# Shaping a nanobody against an SseB-like protein from Lentzea

An arginine projects from one of the target's helices, right beside a tyrosine, offering a binder both a positive charge and a long flank to pack against. The target is a type III secretion system SseB-like protein from Lentzea, possibly a single domain of it, and the binder is a 113-residue nanobody. All structures and outcomes here are model predictions, untested by experiment.

Target sequence: MHDENEAVAHARRYREGGGNPEAFLRAFRESTVYLQRIDPLSLPVVSIEGLNWLAAFSSPERLQEHLAARGESTEAHYLAVTGERLLDHYLPALPRNTGVVFDNGAEHMMSLPPVRGIVADELAVDA

Starting binder: QVQLQESGGGLVQAGGSLRLSCAASGNPSSLIDAGWYRQAPGKEREFVAAIFIFDITIYADSVKGRFTISRDNAKNTVYLQMNSLKPEDTAVYYCASRLGRYWGQGTQVTVSS

This is the structural model for those sequences.
């Protein structure tokens, strides 16, 4: 069953040409997202195409799909946080130039690059 | 389900310019986050430029100030304006979308000295 996650709905509308990026970002910040938990003090950052990305998912099921597509067979231990807390509190503890990719592998996937207005100014690559 | 087609490559002398285009088709068309990559013979594919939501752009250090990425949402097309070209810019240039989920077939750029 499709969940009614507002961030997913806005991402889909934006991809279809009917939404807007500000509405997506607001919905993302207000939503609960799921990240793979490798250990208590580490978050799984991947390097993709010259930037570091933290993969966040709209559901544990989408996280599992991401892990399976990468050939990873670990049991899904995850953190559940708001998008706001992810962007404002967790990202500052990670290497600079870290952005967030939402629902990687899905047609509605969205990238939030580490720039002013999305992450804290001292972490933004365009500062 | 997305198809990307590059065009605009060719042979150009050092110091010259080229403009590459990447047109997307399919459903949904998806150039909200798109980028350009290049691969020279015998080298690994490398990042050139990307454009994201809010028209945020990021460039590889080797092309900053010379290359400009831009987007025309009405045409589902992303462009790479390449100025002050150098022989080391010679490569096959690829368009990609969704962090490399979709790739074009590539267009050859050759910069002669």
């Amino acid at each position: 069953m499709h969940d009614e996650n507002e961030a997913v709905a806005h991402a889909r509308r934006y991809r279809e040409g009917g939404g807007n990026p500000e509405a997506f970002l607001r919905a993302f910040r207000e939503s609960t997202v799921y990240l793979q938990r490798i250990d208590p003090l580490s978050l799984p950052v991947v390097s993709i195409e010259g930037l570091n990305w933290l993969a966040a998912f709209s559901s544990p099921e989408r996280l599992q799909e991401h892990l399976a597509a990468r050939g990873e067979s670990t049991e899904a231990h995850y953190l559940a946080v708001t998008g706001e807390r992810l962007l404002d509190h967790y990202l500052p503890a990670l290497p600079r130039n870290t952005g967030v990719v939402f629902d990687n592998g899905a047609e509605h996937m969205m990238s939030l690059p580490p720039v002013r207005g999305i992450v804290a100014d001292e972490l933004a690559v365009d500062a | 389900q997305v198809q990307l087609q590059e065009s605009g490559g060719g042979l150009v002398q050092a110091g010259g310019s080229l403009r590459l285009s990447c047109a997307a088709s399919g459903n949904p068309s998806s150039l909200i986050d798109a980028g350009w990559y290049r691969q020279a013979p015998g080298k690994e594919r490398e990042f050139v430029a990307a454009i994201f939501i809010f028209d945020i752009t990021i460039y590889a250090d080797s092309v900053k100030g010379r290359f400009t990425i831009s987007r025309d949402n009405a045409k589902n097309t992303v462009y790479l304006q390449m100025n002050s070209l150098k022989p080391e810019d010679t490569a096959v240039y690829y368009c990609a979308s969704r962090l490399g989920r979709y790739w074009g077939q590539g267009t050859q750029v050759t910069v002669s000295s």

Numbering runs sequentially along each chain, without an antibody numbering scheme. The arginine and tyrosine are target R15 and Y14. Every substitution is in the binder, whose binding loops are CDR1, CDR2 and CDR3. Each design is built on and compared with the running best, initially the starting binder.

## Design 1: R98V

Binder R98, in CDR3, forms a salt bridge and a backbone hydrogen bond with target E107. It also packs against target M109 and R15, despite sharing the latter's charge. What does R98V do to predicted affinity?

Result: Reduces it sharply. The model finds no reliable pose. Valine probably lacks both the reach and the charge to hold E107.

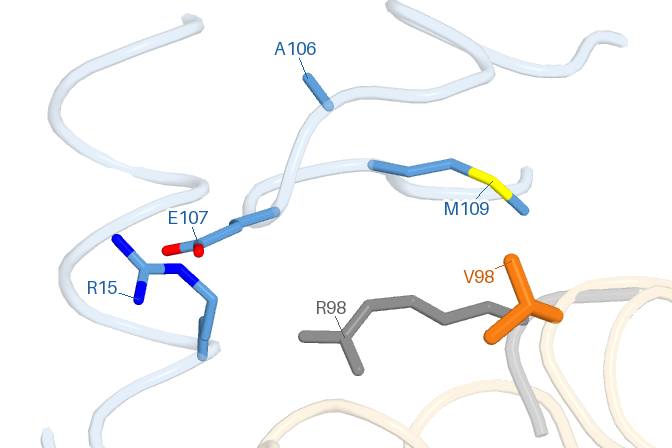
R98V, with the old side chain in gray, the new one in orange, and target R15, E107 and M109 in blue. Each close-up shows one of several predicted models, with close polar atoms joined by dashes; a bond that most other predictions lack is treated as absent in the text.

## Design 2: R101F

Binder R101, in CDR3, makes a salt bridge with target E107 and a hydrogen bond to the backbone of G105. Does R101F reduce predicted affinity?

Result: Yes, it does. The phenylalanine finds no stable contact, and binder L99 loses target I48, although CDR1 gains some contacts. Giving up arginine's polar bonds is the likely cost.

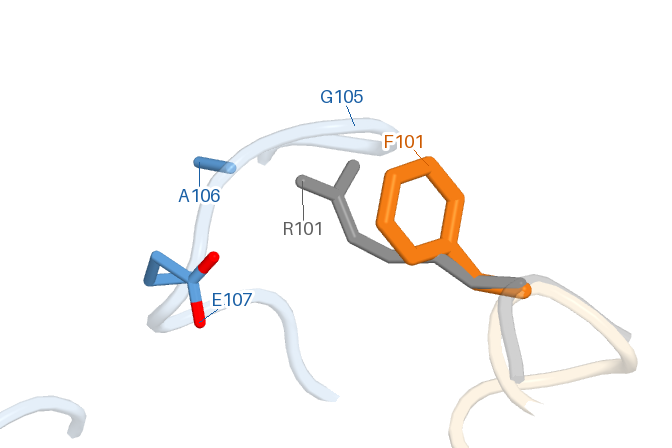
R101F beside target G105, A106 and E107.

## Design 3: I53V

Binder I53, in CDR2, rests against target Y14 and P21. Does I53V improve or worsen predicted binding?

Result: Worsens it greatly. No dependable pose emerges. Valine is only one carbon smaller, which suggests that this nonpolar spot needs filling precisely.

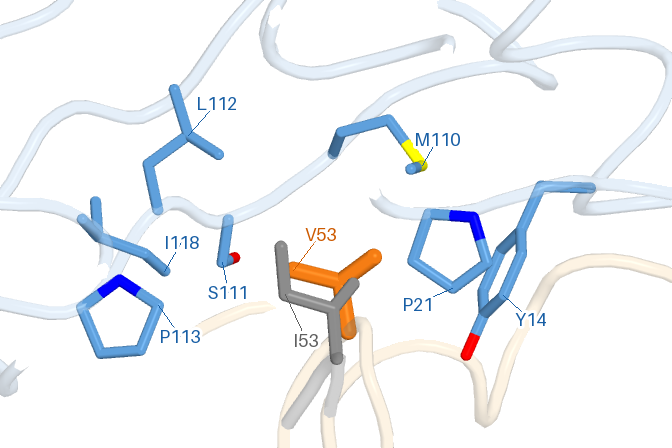
I53V near target Y14, P21 and P113.

## Design 4: I32T

Binder I32, in CDR1, packs against target Y14 and R15. Would I32T help or hurt the modelled interaction?

Result: Hurt, badly. Threonine keeps Y14 but loses R15, and the binder's hold loosens at target L25, I48 and E107. A smaller, more polar side chain seems to seat the binder less well.

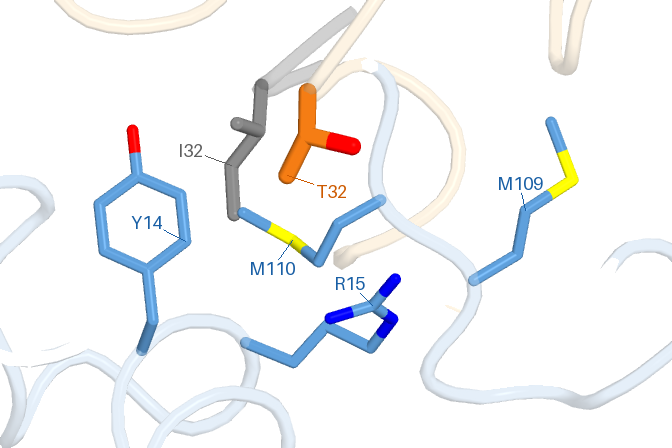
I32T against target Y14 and R15.

## Design 5: L99F

Binder L99, in CDR3, sits among target I48, W53, V101 and M109. Does L99F leave predicted binding intact?

Result: No, it impairs it severely. Phenylalanine keeps those partners and adds target S111. Binder I32 gains target M110, while binder F54 loses target L25. The contacts alone do not explain so large a drop, though the rigid ring may fit the pocket poorly.

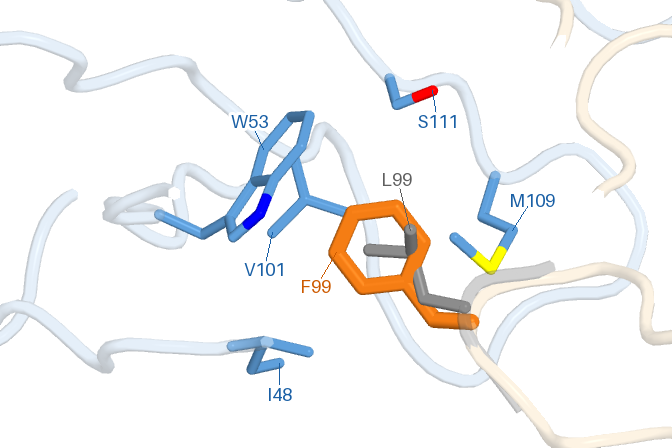
L99F among target I48, W53, V101, M109 and S111.

## Design 6: S29Q, I32Q, Y102G

In CDR1, binder S29 grazes target R15 and binder I32 leans on target Y14 and R15. In CDR3, binder Y102 hydrogen-bonds to target E107. With S29Q, I32Q and Y102G, is predicted binding better, worse or tied?

Result: Far worse. The model cannot place the binder reliably. Lost nonpolar packing at 32 and the lost bond at 102 are both plausible causes, but they cannot be separated.

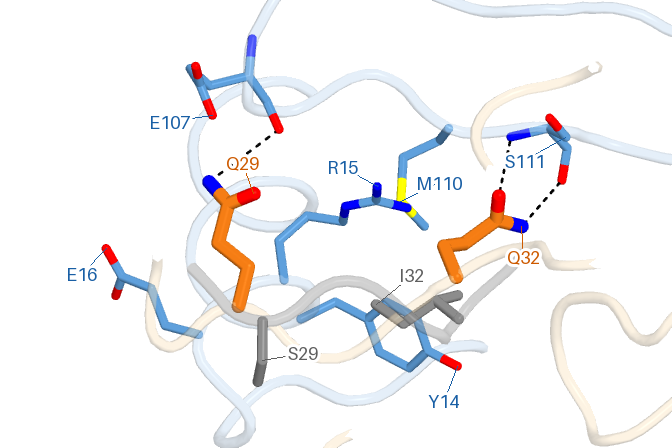
I32Q and S29Q near target Y14, R15 and E16.

## Design 7: L99P

Binder L99 occupies the pocket of target I48, W53, V101 and M109. What does L99P do to predicted affinity?

Result: Reduces it drastically. No convincing pose remains. Proline is shorter and constrains the backbone; together with L99F, this suggests the pocket suits leucine's particular shape.

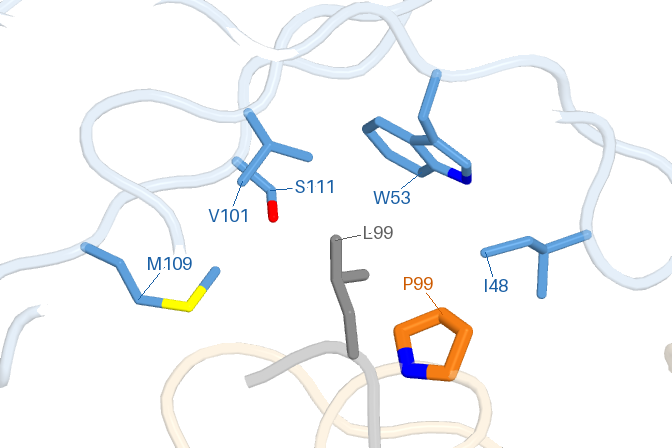
L99P near target I48, W53, V101 and M109.

## Design 8: F52Y, I58V, Y102R

In CDR2, binder F52 packs against target W53, S111 and P113, while binder I58 just brushes P113. Binder Y102 hydrogen-bonds to target E107. Do F52Y, I58V and Y102R reduce predicted affinity?

Result: No, they raise it, and all three carry forward in the new running best. Binder Y52 keeps the old packing and adds a hydrogen bond to target E49. Both it and binder V58 reach target L51. Binder R102 forms a salt bridge with target E107, while binder R101 gives up its bonds to E107 and G105.

In CDR1, S30 gains hydrogen bonds to the target backbone at R15 and G17, and I32 reaches target M110. A hydroxyl and a positive charge plausibly suit the two glutamates, but no single substitution can take the credit.

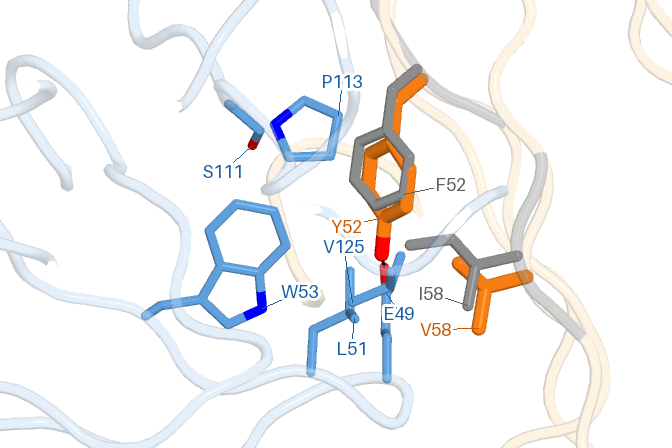
F52Y and I58V beside target E49, L51, W53 and P113.

## Design 9: S30K, I32D, R101N

Binder S30 bonds to the target backbone at R15 and G17, and binder I32 packs against target Y14, R15 and M110. Binder R101 now hydrogen-bonds to target N104 and touches G105 and M109. Do S30K, I32D and R101N improve or worsen predicted binding?

Result: They worsen it greatly. Binder D32 gains a salt bridge with target R15 but loses M110, binder K30 loses target G17, and binder N101 keeps only target N104. Packing also slips at binder I53 and L99. The new charge pair apparently cannot offset these losses.

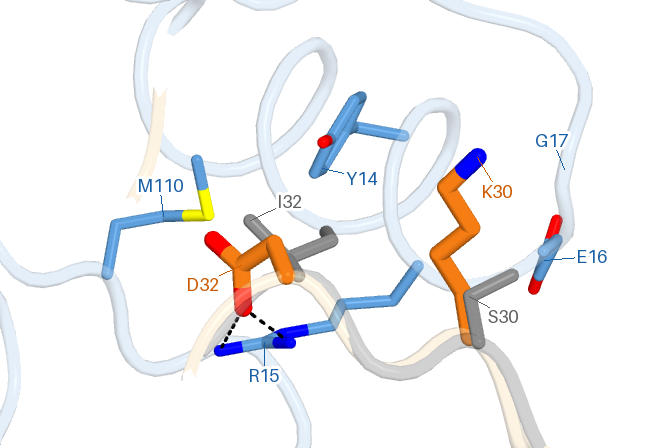
S30K and I32D near target Y14, R15, G17 and M110.

## Design 10: I32T, D33L, R101I

Binder I32 covers target Y14, R15 and M110, and its neighbour D33 forms a salt bridge with R15. Binder R101 contacts target N104, G105 and M109. Would I32T, D33L and R101I help or hurt the modelled interaction?

Result: Hurt, severely. No trustworthy pose is found. I32T was already costly alone, and removing R15's acidic partner may add to the damage.

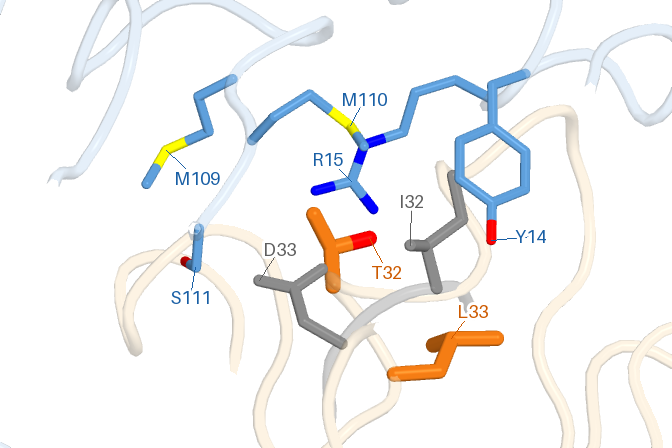
I32T and D33L laid onto the earlier design's pose, near target Y14, R15 and M110.

## Design 11: I56S

Binder I56, in CDR2, lies against target P113 and V115. Does I56S leave predicted binding intact?

Result: Yes, and it improves it, so S56 joins the running best. Serine keeps V115 and lets go of P113. The contacts do not explain the gain; perhaps a smaller side chain lets the loop settle more comfortably.

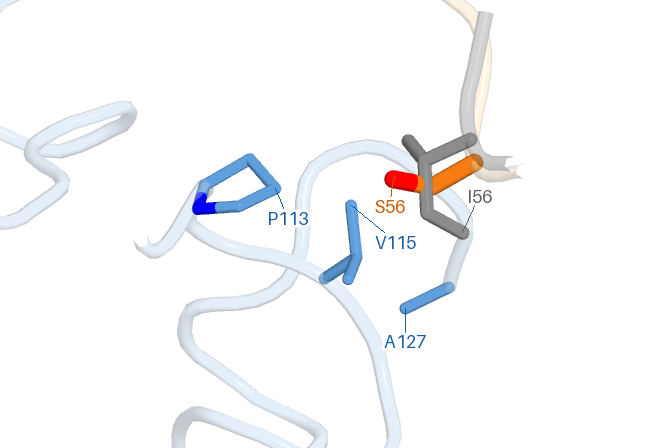
I56S beside target P113 and V115.

## Design 12: P28F, F54K, S56D

Binder P28, in CDR1, touches target R15. In CDR2, binder F54 spans target P21, E22, L25 and I118, and binder S56 touches target V115. With P28F, F54K and S56D, is predicted binding better, worse or tied?

Result: Far worse. The model settles on no reliable pose. Placing charges against largely nonpolar surface may be responsible, though replacing the proline could also matter.

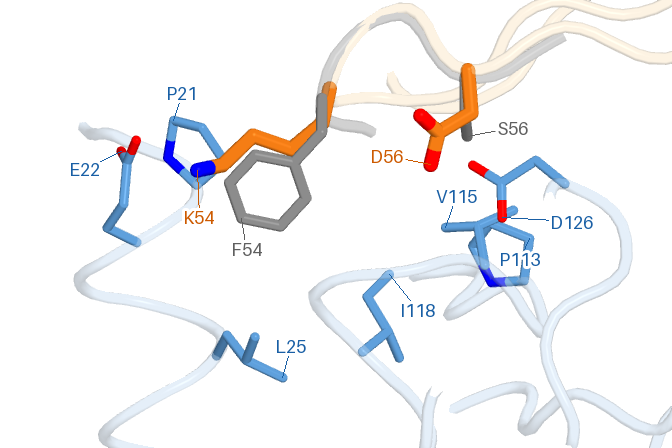
F54K and S56D laid onto the earlier design's pose, near target P21, E22, L25, V115 and I118.

## Design 13: F54L

The ring of binder F54 contacts target P21, E22, L25 and I118. What does F54L do to predicted affinity?

Result: Reduces it. Leucine retains only P21 and L25, and binder P28 and S30 lose contacts with target R15. Leucine is suitably nonpolar but probably too small to cover the patch.

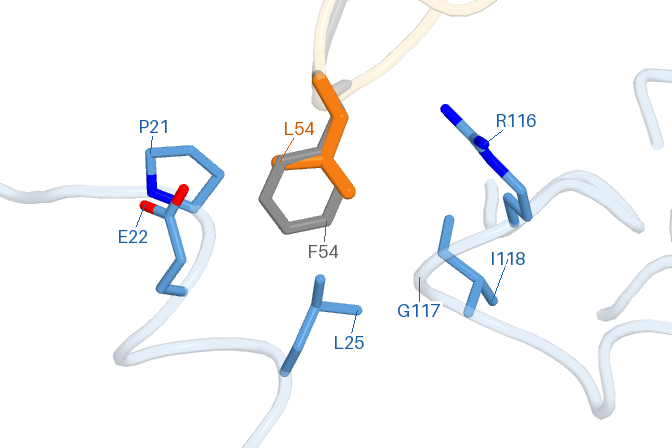
F54L among target P21, E22, L25 and I118.

## Design 14: F54Y, R101P, R102K

Binder F54 covers the patch around target P21 and L25. Binder R101 hydrogen-bonds to target N104, and binder R102 pairs with target E107. Do F54Y, R101P and R102K reduce predicted affinity?

Result: Yes, steeply. No credible pose emerges. The added hydroxyl may suit the patch poorly, or proline may distort CDR3; this design cannot tell the possibilities apart.

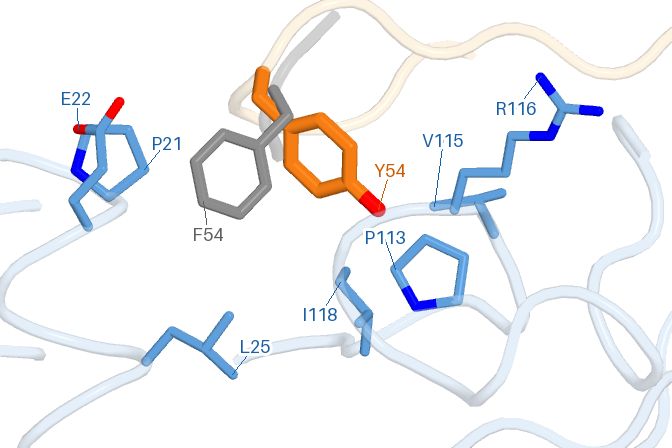
F54Y laid onto the earlier design's pose, near target P21, E22, L25 and I118.

## Design 15: G35V

Binder G35, in CDR1, makes only glancing contact with target E49. Does G35V improve or worsen predicted binding?

Result: Worsens it greatly. Valine makes no lasting target contact, and binder V58 loses target L51. So small a contact change hardly explains the drop; the added bulk may disturb the nanobody's own packing.

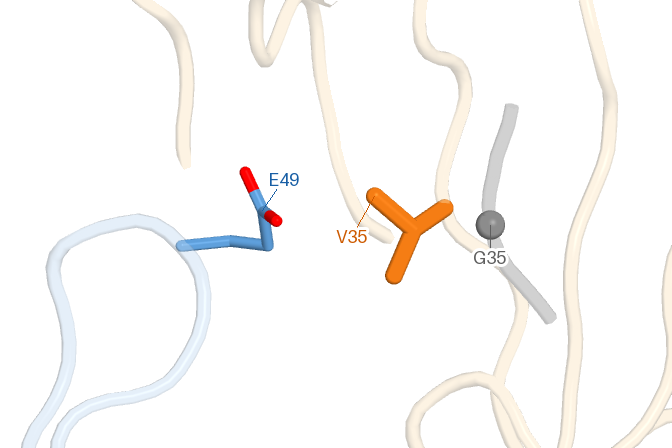
G35V near target E49.

## Design 16: I32V, D33W, F54H

Binder I32 packs against target Y14, R15 and M110, binder D33 pairs with target R15, and binder F54 spans target P21, E22, L25 and I118. Would I32V, D33W and F54H help or hurt the modelled interaction?

Result: Hurt, badly. The binder cannot be placed with confidence. Shrinking 32, replacing the charge at 33 with bulk and making 54 more polar could each contribute.

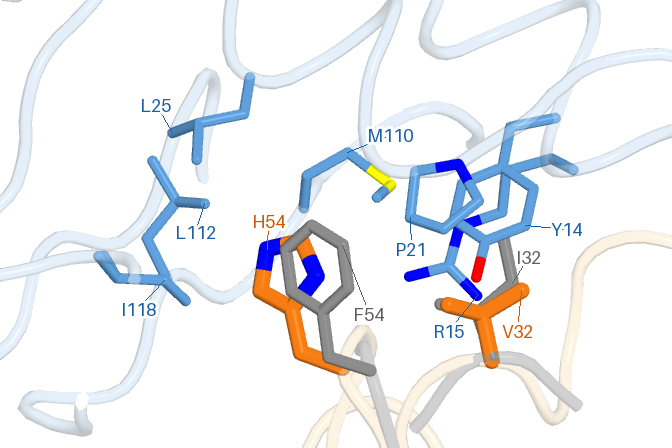
F54H and I32V laid onto the earlier design's pose, near target Y14, R15, P21 and L25.

## Design 17: I32E, Y52L, F54Y

Binder I32 rests on target Y14, R15 and M110, and binder F54 on target P21, E22, L25 and I118. Binder Y52 bonds to target E49 and packs against L51, W53, S111 and P113. Do I32E, Y52L and F54Y leave predicted binding intact?

Result: No, they impair it severely. Binder E32 forms a salt bridge with target R15 but loses M110, and CDR1 rearranges its contacts. Binder L52 keeps only target P113, and binder Y54 only target P21 and I118. As in design 9, lost packing seems to outweigh a new charge pair.

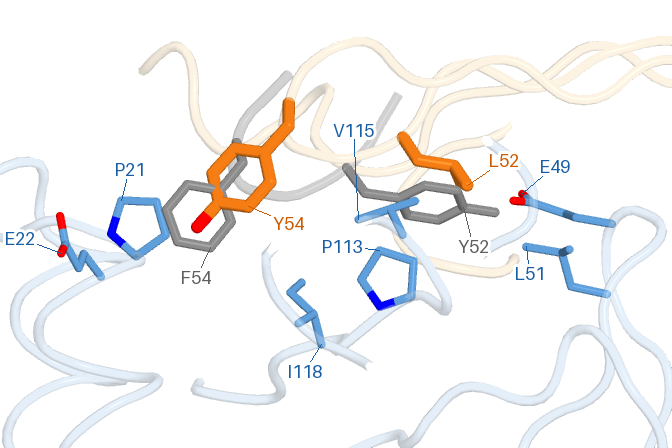
F54Y and Y52L near target P21, E49, L51, P113 and I118.

## Design 18: I53E

Binder I53 nestles against target Y14 and P21. With I53E, is predicted binding better, worse or tied?

Result: Far worse. No reliable pose is found. Glutamate brings a charge to a nonpolar contact and, like valine, probably cannot reproduce isoleucine's fit.

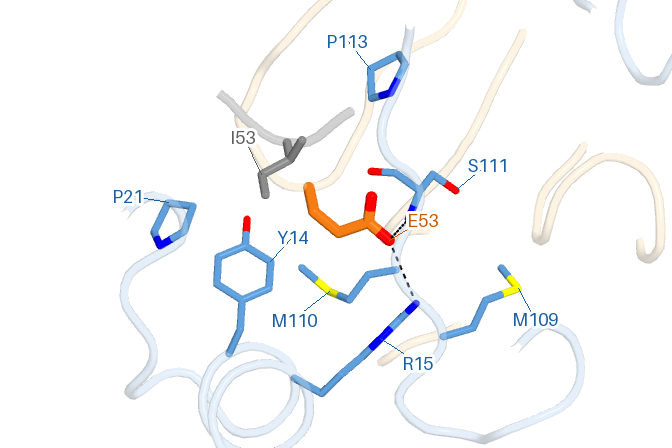
I53E near target Y14, R15 and P21.

## Design 19: S56A, V58I, R101A

Binder S56 touches target V115, binder V58 touches target L51, and binder R101 contacts target N104, G105 and M109. What do S56A, V58I and R101A do to predicted affinity?

Result: They leave it about the same, so the running best stands. Binder A56 and I58 keep the same partners, while A101 has no stable contact. R101 may matter less than in design 2 now that binder R102 pairs with target E107, although offsetting effects are possible.

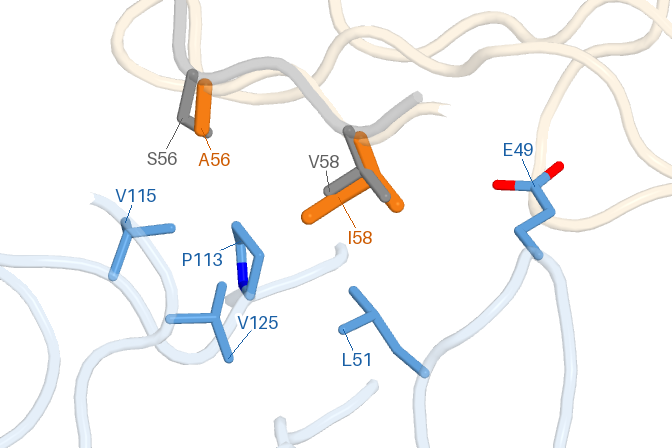
V58I and S56A near target L51, P113 and V115.

## The best design

Design 11 is the best overall, carrying F52Y, I56S, I58V and Y102R. Its predicted binding is far better than the starting binder's, and its interface is modelled with confidence.

Final binder: QVQLQESGGGLVQAGGSLRLSCAASGNPSSLIDAGWYRQAPGKEREFVAAIYIFDSTVYADSVKGRFTISRDNAKNTVYLQMNSLKPEDTAVYYCASRLGRRWGQGTQVTVSS

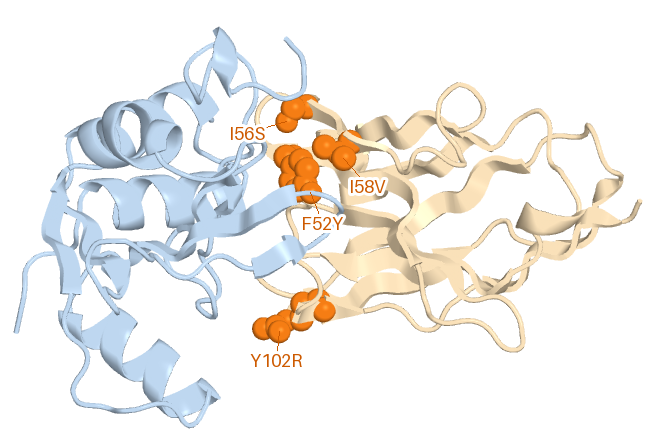
The final complex, with the target in pale blue, the binder in pale orange and the side chains that differ from the start as orange spheres.

## What this target wants from a binder

The predictions favor closely fitted nonpolar side chains at four binder positions: isoleucine at 32 against target Y14, R15 and M110; isoleucine at 53 against target Y14 and P21; phenylalanine at 54 across target P21, E22, L25 and I118; and leucine at 99 among target I48, W53, V101 and M109.

Around these, they favor complementary polar groups, with binder R98 and R102 facing target E107, binder D33 facing target R15, and binder Y52 and framework Y37 bonding to target E49. The case for R98 is the most direct, since the others change only in combinations or not at all. Serine is preferred to isoleucine at binder 56, and positions 58 and 101 appear to have some latitude once R102 is present.

The predictions argue against resizing the nonpolar anchors, trading their packing for charge, putting proline at binder 99, or adding bulk at binder G35.